Researcher: The target is a Serratia toxin of the death-on-curing family, from a type II toxin-antitoxin system, and the sequence may be just one domain. The binder is a nanobody, numbered sequentially along its chain.

Target: MIFLTAEDIAEFNAEIVPHGRQDGSKVEAVANRVLNAYHYENVTDVYRLAALYLIAISHGHIFLDGNKRTAFQSMALFLGINGIALREDAELG

Starting nanobody: QVQLQESGGGLVQAGGSLRLSCAASGSISSSYFYTWYRQAPGKQREWVATMLGTSSKYYASSVEGRFTLSRDNAKNTVYLQMNSLKPEDTAVYYCNLSQGFEDYWGQGTQVTVSS

In silico complex, binder last:
């Protein structure tokens, strides 16, 4: 299981909202929340962990702007690096 | 709307190298990531590598150390340099671009590694 760093999450927001602001300790808390869920709370389902990124980022008011898009991109990245594409229609175009 | 075109596939002997390209055109946002997947006949699609933004790169354990991602922002193109190729790397390689709530796929490029 490959997890996102706080740097990865923050980079998404910086790319989405180039002049956006972020609280580094809140971003770090999200990254640690997912790790703690996996290691200490027995959350081992990849889809539940992906949803945790989505919820924690979108509802956490971590960024001044772009929280929903950052949350979705982070969830999509986590799924992707763990072998799950959100859309399975590449063969159809 | 974004269109992706993979290229650079072909036939190569084991131990050889290929460089795949994924060229994107259309309305590309400032925030996106590229993912390479591969699928061999009769197998499930396998994640290969992901390139995030400006610096972060992730690799599947089966290709780490052999495959390298790079990008050319002026051309909106990501590259997958594949070295030390093995017969088990034989597959159709697909590029995926994810931006915002959107997900785009190329048609794939065949890589065949002969022993």
């Amino acid at each position: 299981m490959i997890f996102l760093t706080a740097e990865d999450i923050a980079e998404f927001n910086a790319e989405i909202v180039p002049h956006g602001r972020q609280d580094g300790s809140k971003v770090e808390a999200v990254a640690n929340r997912v790790l703690n869920a996996y290691h200490y709370e027995n959350v081992t389902d990849v889809y539940r962990l992906a949803a945790l990124y989505l919820i924690a980022i979108s509802h956490g008011h971590i960024f001044l702007d772009g929280n929903k898009r950052t949350a979705f991109q982070s969830m999509a990245l986590f799924l992707g690096i763990n072998g799950i594409a959100l859309r399975e229609d590449a063969e159809l175009g | 709307q974004v269109q992706l075109q993979e290229s650079g596939g072909g036939l190569v002997q084991a131990g050889g190298s290929l460089r795949l390209s994924c060229a994107a055109s259309g309305s590309i946002s400032s925030s996106y990531f590229y993912t390479w997947y591969r699928q061999a006949p009769g197998k499930q699609r396998e994640w290969v590598a992901t390139m995030l933004g400006t610096s972060s790169k992730y690799y599947a354990s089966s290709v780490e150390g052999r495959f390298t991602l790079s990008r050319d922002n002026a051309k909106n193109t990501v590259y997958l340099q594949m070295n030390s190729l093995k017969p088990e790397d034989t597959a159709v390689y697909y590029c995926n671009l994810s931006q915002g709530f959107e997900d785009y796929w190329g048609q794939g490029t065949q890589v065949t590694v002969s022993s």

Where is the site?

Modeller: It lies mostly on the toxin's helices, with acidic Asp8, Glu11 and Glu15 near nonpolar Phe12, Leu77 and Ile81. All three CDRs and part of the framework touch the toxin. The structures are computed, and so is every effect on binding described here; none is measured.

Researcher: How does the nanobody fare with Tyr58His/Asp103Ser?

Modeller: This candidate outperforms the start in silico and becomes the best design so far. In CDR2, His58 keeps the tyrosine's hydrogen bond to the toxin's Asp8 and its contact with Ile81, but gives up Ile2. In CDR3, Asp103 rested against the toxin's Arg87, whereas Ser103 hydrogen-bonds to the backbone of Leu86 and Arg87. A small hydroxyl may suit that stretch of backbone, though either substitution could be responsible.

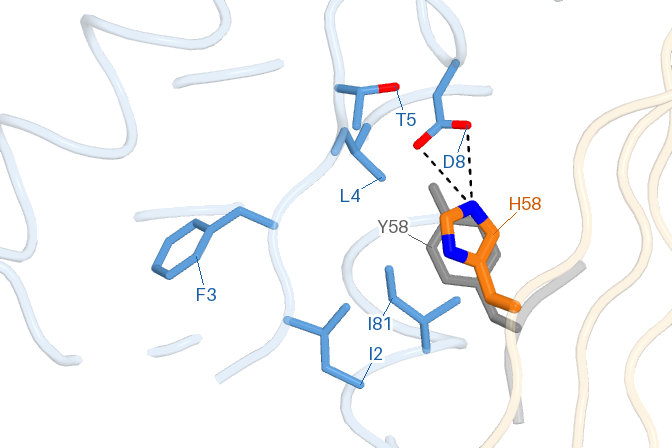
Tyr58His near the toxin's Ile2, Asp8 and Ile81, with the old side chain gray, the new one orange and target residues blue. Dashes in these pictures mark polar contacts in a single prediction; the discussion ignores those that don't recur across predictions.

Researcher: What about Phe33Tyr/Gln99Thr?

Modeller: It underperforms the best design so far in silico and is dropped. Phe33, in CDR1, lies against the toxin's Phe12, Ala76 and Leu77, while Gln99, in CDR3, only grazes Gln73. A hydroxyl could be costly in that nonpolar patch, but the candidate cannot be placed reliably, so this is a guess.

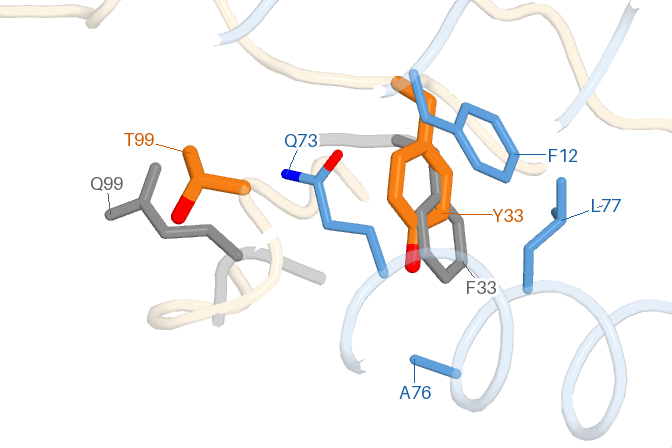
Phe33Tyr/Gln99Thr with the toxin's Phe12, Gln73, Ala76 and Leu77.

Researcher: And Ser30His/Ser55Asp?

Modeller: The pair underperforms in silico, so neither is kept. Ser30, in CDR1, hydrogen-bonds to the backbone of the toxin's Glu15, while histidine merely leans on that residue. Ser55, in CDR2, hydrogen-bonds to the toxin's Glu11, but aspartate finds no stable partner. Lost hydrogen bonds and repulsion between carboxylates plausibly outweigh the contacts gained elsewhere.

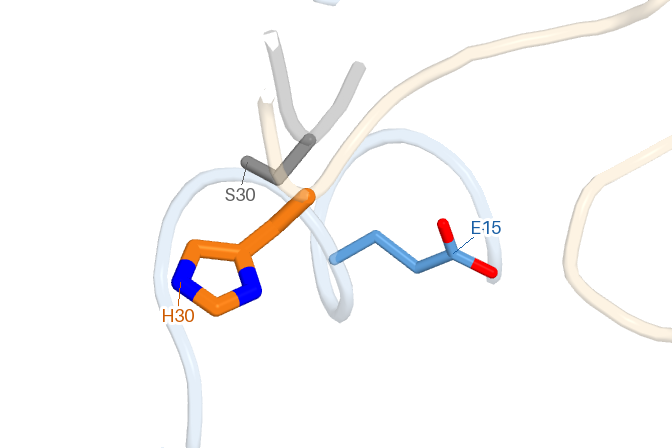
Ser30His beside the toxin's Glu15.

Researcher: What does Leu52Ala/Ser56Asp do in CDR2?

Modeller: It underperforms in silico and is set aside, with no trustworthy model of the complex. Leu52 covers the toxin's Asp8, Glu11 and Phe12, and Ser56 hydrogen-bonds to Asp8. Alanine would probably leave a gap, and aspartate would put one negative charge beside another.

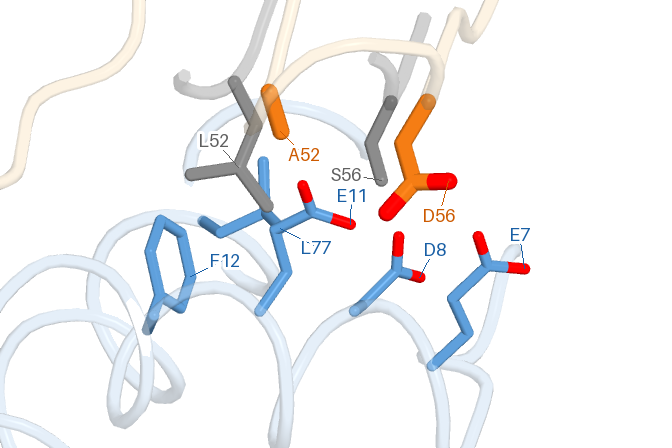
Leu52Ala/Ser56Asp among the toxin's Asp8, Glu11, Phe12 and Leu77.

Researcher: How about Ser30Tyr/Leu52Arg/His58Ile/Phe101His?

Modeller: In silico this candidate underperforms, and it goes no further. Its placement is uncertain, so the new contacts are unknown. Isoleucine cannot make His58's hydrogen bond to the toxin's Asp8, and arginine would bring charge near the toxin's Phe12. Ser30's bond to the target's Glu15 and Phe101's contact with its Phe72 are also at stake, so no single cause stands out.

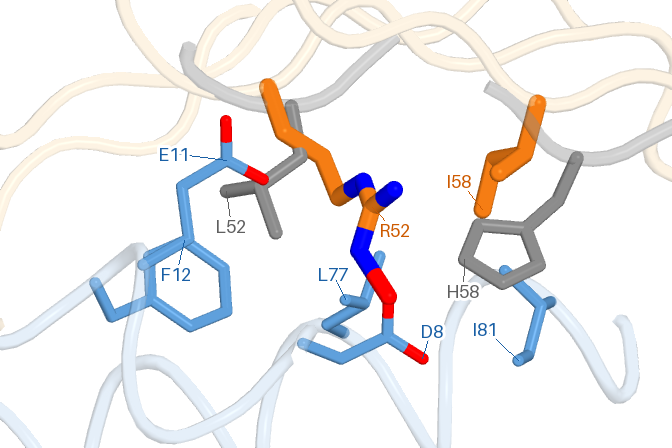
Leu52Arg/His58Ile with the toxin's Asp8, Glu11, Phe12 and Ile81.

Researcher: What happens with Ser55Gly/Phe101Gly?

Modeller: It roughly ties the best design so far in silico and is not adopted. Gly55 loses the hydrogen bond to the toxin's Glu11, and Gly101, in CDR3, hardly reaches Phe72, where the ring used to rest. Other contacts shift, with the nanobody's Leu52 gaining the toxin's Leu77. Either these shifts compensate or the two side chains contribute little.

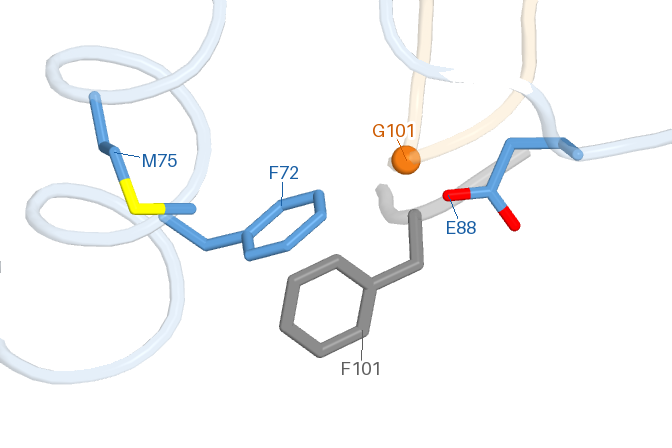
Phe101Gly near the toxin's Phe72, Met75 and Glu88.

Researcher: And Ser31Thr/Leu52Trp?

Modeller: That combination underperforms in silico and is discarded. In CDR1, position 31 trades the toxin's Ile16 for Glu15 and gains a backbone hydrogen bond to Gln73. Trp52 retains leucine's partners and adds the toxin's Leu77. However, the nanobody's His58 loses Ile81, and its Ser103 loses the bond to Leu86. The bulky indole may displace the binder, though the contacts do not settle it.

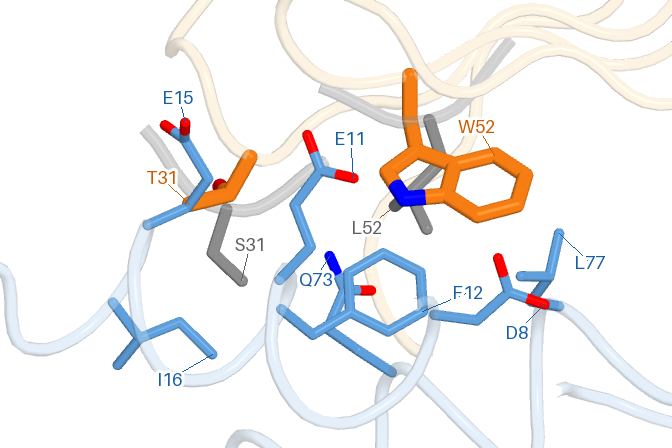
Leu52Trp/Ser31Thr with the toxin's Phe12, Glu15, Ile16, Gln73 and Leu77.

Researcher: What comes of Ser31Gly/Phe101Asn?

Modeller: Performance in silico is about level, so the best design so far stands. Gly31 exchanges contact with the toxin's Ile16 for a backbone hydrogen bond to Gln73. Asn101 still lies against the toxin's Phe72, again suggesting that this position needs no aromatic ring.

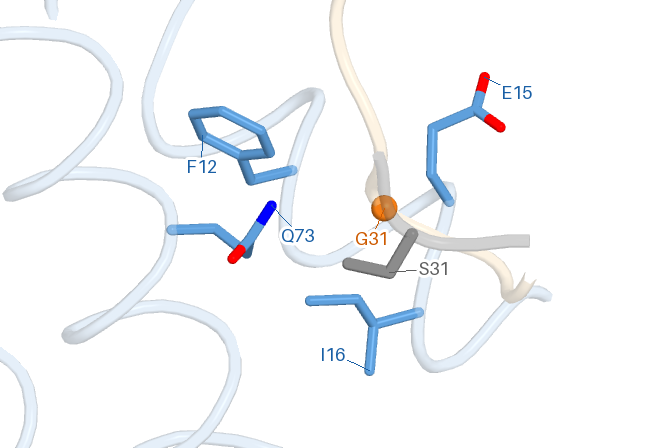
Ser31Gly near the toxin's Phe12, Glu15, Ile16 and Gln73.

Researcher: How does Thr50Phe/His58Tyr/Asn96Ser/Ser103Leu compare?

Modeller: It underperforms in silico and is not retained. In CDR2, Thr50 touched the toxin's Ile81, but Phe50 reaches Phe12 and Leu77, while the nanobody's Phe33 loses Ala76 and Leu77. The two rings may be competing for one patch. Tyr58 keeps the bond to the toxin's Asp8, Ser96 loses a faint contact with Leu86, and Leu103 touches Leu86 without serine's hydrogen bonds.

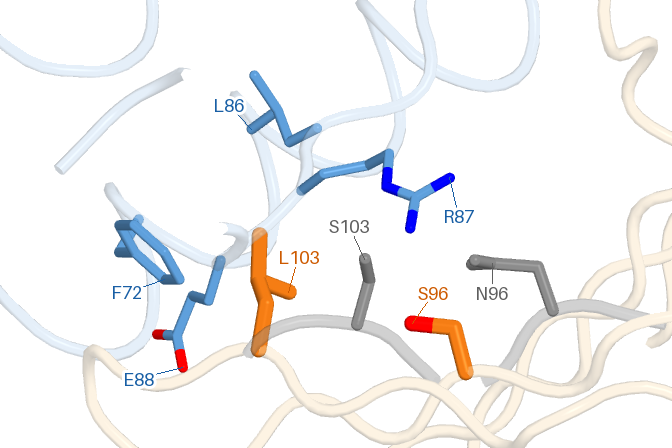
Ser103Leu/Asn96Ser with the toxin's Phe72, Leu86, Arg87 and Glu88.

Researcher: What about Ser31Asp/Gly53Tyr/Thr54Tyr/Ser103Gly?

Modeller: This candidate outperforms the best design so far by a wide margin in silico and replaces it. Asp31 leaves the toxin's Ile16 for Phe12, a salt bridge with Arg69 and a backbone hydrogen bond to Gln73. In CDR2, Thr54 only brushed the toxin's Glu11, whereas Tyr54 lies along Glu11, Ala14 and Glu15 and hydrogen-bonds to both glutamates. Tyr53 makes little contact, and Gly103 gives up serine's bonds. Charge pairing and fuller coverage of the acidic helix are likely contributors, but no substitution is isolated.

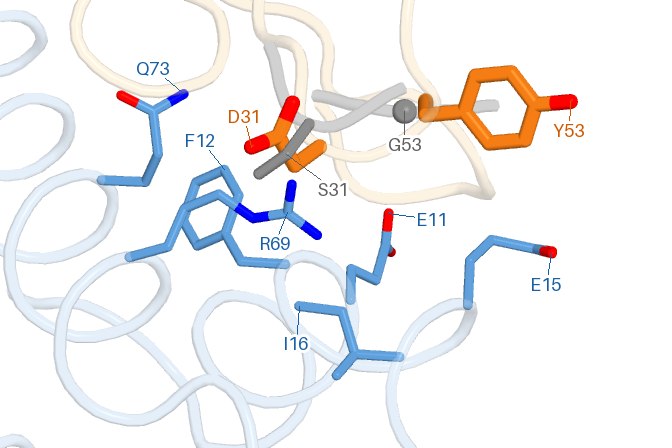
Ser31Asp/Gly53Tyr with the toxin's Glu11, Phe12, Glu15, Arg69 and Gln73.

Researcher: And Tyr32Gly/Gly103Leu?

Modeller: It performs much the same in silico and is not carried forward. Tyr32, in CDR1, only skims the toxin's Phe12 and Gln73, so glycine forfeits little. Leu103 settles against the toxin's Leu86 and Arg87, which glycine scarcely reached, yet the added contact brings no net gain.

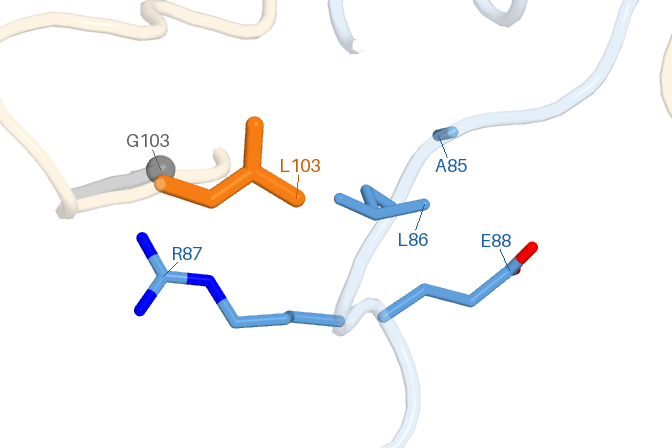
Gly103Leu beside the toxin's Ala85, Leu86, Arg87 and Glu88.

Researcher: What is the result of Tyr54Arg/Ser98Asn?

Modeller: The pair outperforms in silico, giving a new best design so far. Arg54 gives up tyrosine's hydrogen bonds and its contact with the toxin's Ala14, but stays against Glu11 and Glu15 and forms a salt bridge with Glu15. In CDR3, Asn98 loses serine's hydrogen bonds to the toxin's Gln73. That makes the positive charge on the acidic helix the likelier source of the gain, though the nanobody's Asp31 and Tyr53 also shift their contacts.

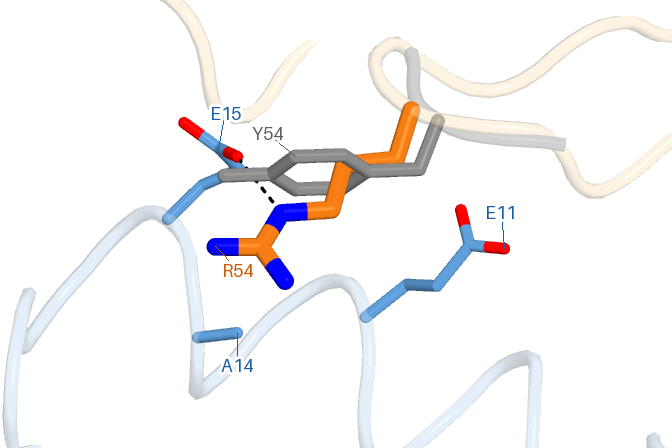
Tyr54Arg against the toxin's Glu11, Ala14 and Glu15.

Researcher: How does Phe101Val/Tyr104Arg fare?

Modeller: It neither outperforms nor underperforms appreciably in silico, and is left out. Val101 touches the toxin's Phe72 as phenylalanine did. Tyr104, in CDR3, only grazed the toxin's Glu91, and arginine has no lasting contact. Both positions seem tolerant.

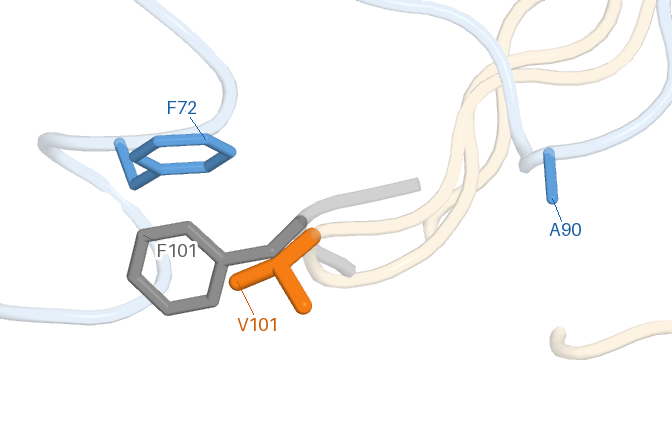
Phe101Val near the toxin's Phe72 and Ala90.

Researcher: And Phe33Met/Arg54His?

Modeller: It underperforms heavily in silico and is rejected, with no dependable binding arrangement. Flexible methionine may fit the toxin's Phe12, Ala76 and Leu77 less well than Phe33's flat ring. Histidine, shorter and mostly neutral, is unlikely to preserve Arg54's salt bridge to the toxin's Glu15. Either or both could account for the drop.

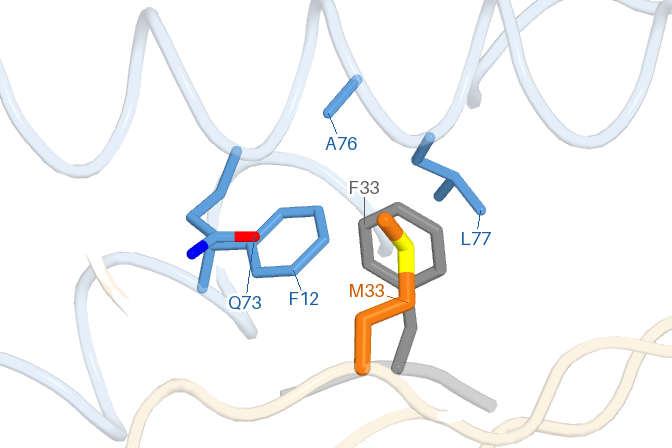
Phe33Met with the toxin's Phe12, Gln73, Ala76 and Leu77.

Researcher: What does Tyr32Phe/Gln99Asn do?

Modeller: In silico it underperforms, leaving the best design so far in place. Phe32 loses tyrosine's faint contacts, and Asn99 skims the toxin's Gln73 as glutamine did. Elsewhere, the nanobody's Asp31 loses the toxin's Ile16, while its Asn98 gains a bond to the Leu86 backbone. These small shifts offer no clear explanation.

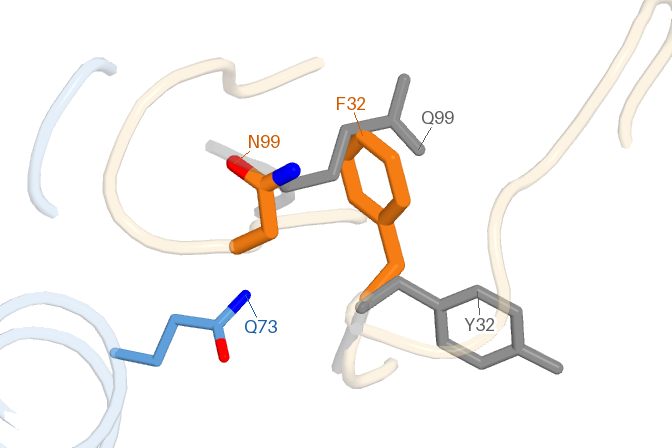
Gln99Asn/Tyr32Phe near the toxin's Gln73.

Researcher: What about Ser30Gly/Tyr104Arg?

Modeller: This candidate underperforms in silico and is not kept. Ser30 hydrogen-bonds to the toxin's Glu15, which glycine hardly reaches, and Arg104 merely brushes Glu88. The nanobody's Arg54 also loses its packing on Glu15, and its Ser55 the bond to Glu11. Since Tyr104Arg appeared in an earlier tie, the missing serine is the likelier cause.

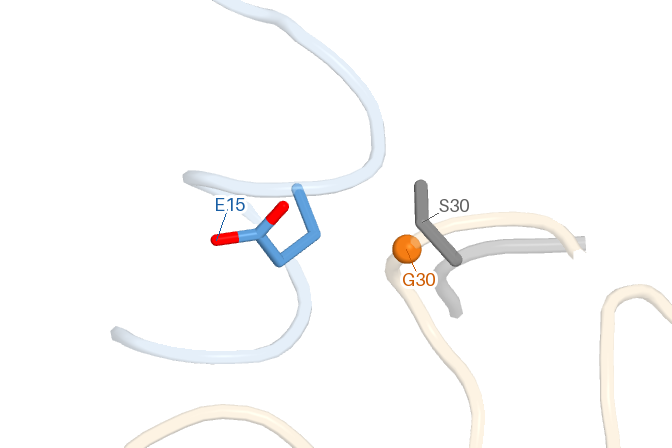
Ser30Gly beside the toxin's Glu15.

Researcher: Which design is best overall?

Modeller: The one carrying Ser31Asp/Gly53Tyr/Thr54Arg/Tyr58His/Ser98Asn/Asp103Gly relative to the start. It far outperforms the starting nanobody in silico, and its interface is predicted with confidence.

Final nanobody: QVQLQESGGGLVQAGGSLRLSCAASGSISSDYFYTWYRQAPGKQREWVATMLYRSSKHYASSVEGRFTLSRDNAKNTVYLQMNSLKPEDTAVYYCNLNQGFEGYWGQGTQVTVSS

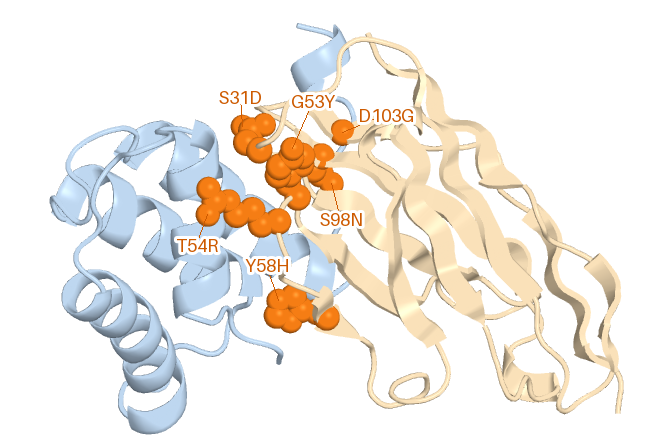
The whole final complex, with the target pale blue, the binder pale orange and side chains that differ from the start as orange spheres.

Researcher: What does this target want from a binder?

Modeller: The predictions favor a nonpolar core bordered by partners for the acidic helix. The nanobody's Phe33 and Leu52 cover the toxin's Phe12 and Leu77, Trp47 and Thr50 cover Ile81, and framework Tyr37 and Trp105 rest on Ala85. Along the helix, they favor a long, positive side chain at binder position 54 facing the toxin's Glu15, with small hydrogen-bond donors at 30, 55 and 56, and His58 bonding to the toxin's Asp8. The nanobody's Asp31 holds the toxin's Gln73 through its backbone, though its salt bridge to Arg69 is not seen in the final model. Binder positions 101 and 103 appear forgiving.

The predictions disfavor aspartate at binder positions 55 and 56, a large ring at 50, and replacing Ser30, Phe33 or Leu52. Every candidate combines substitutions, so each of these preferences is an inference.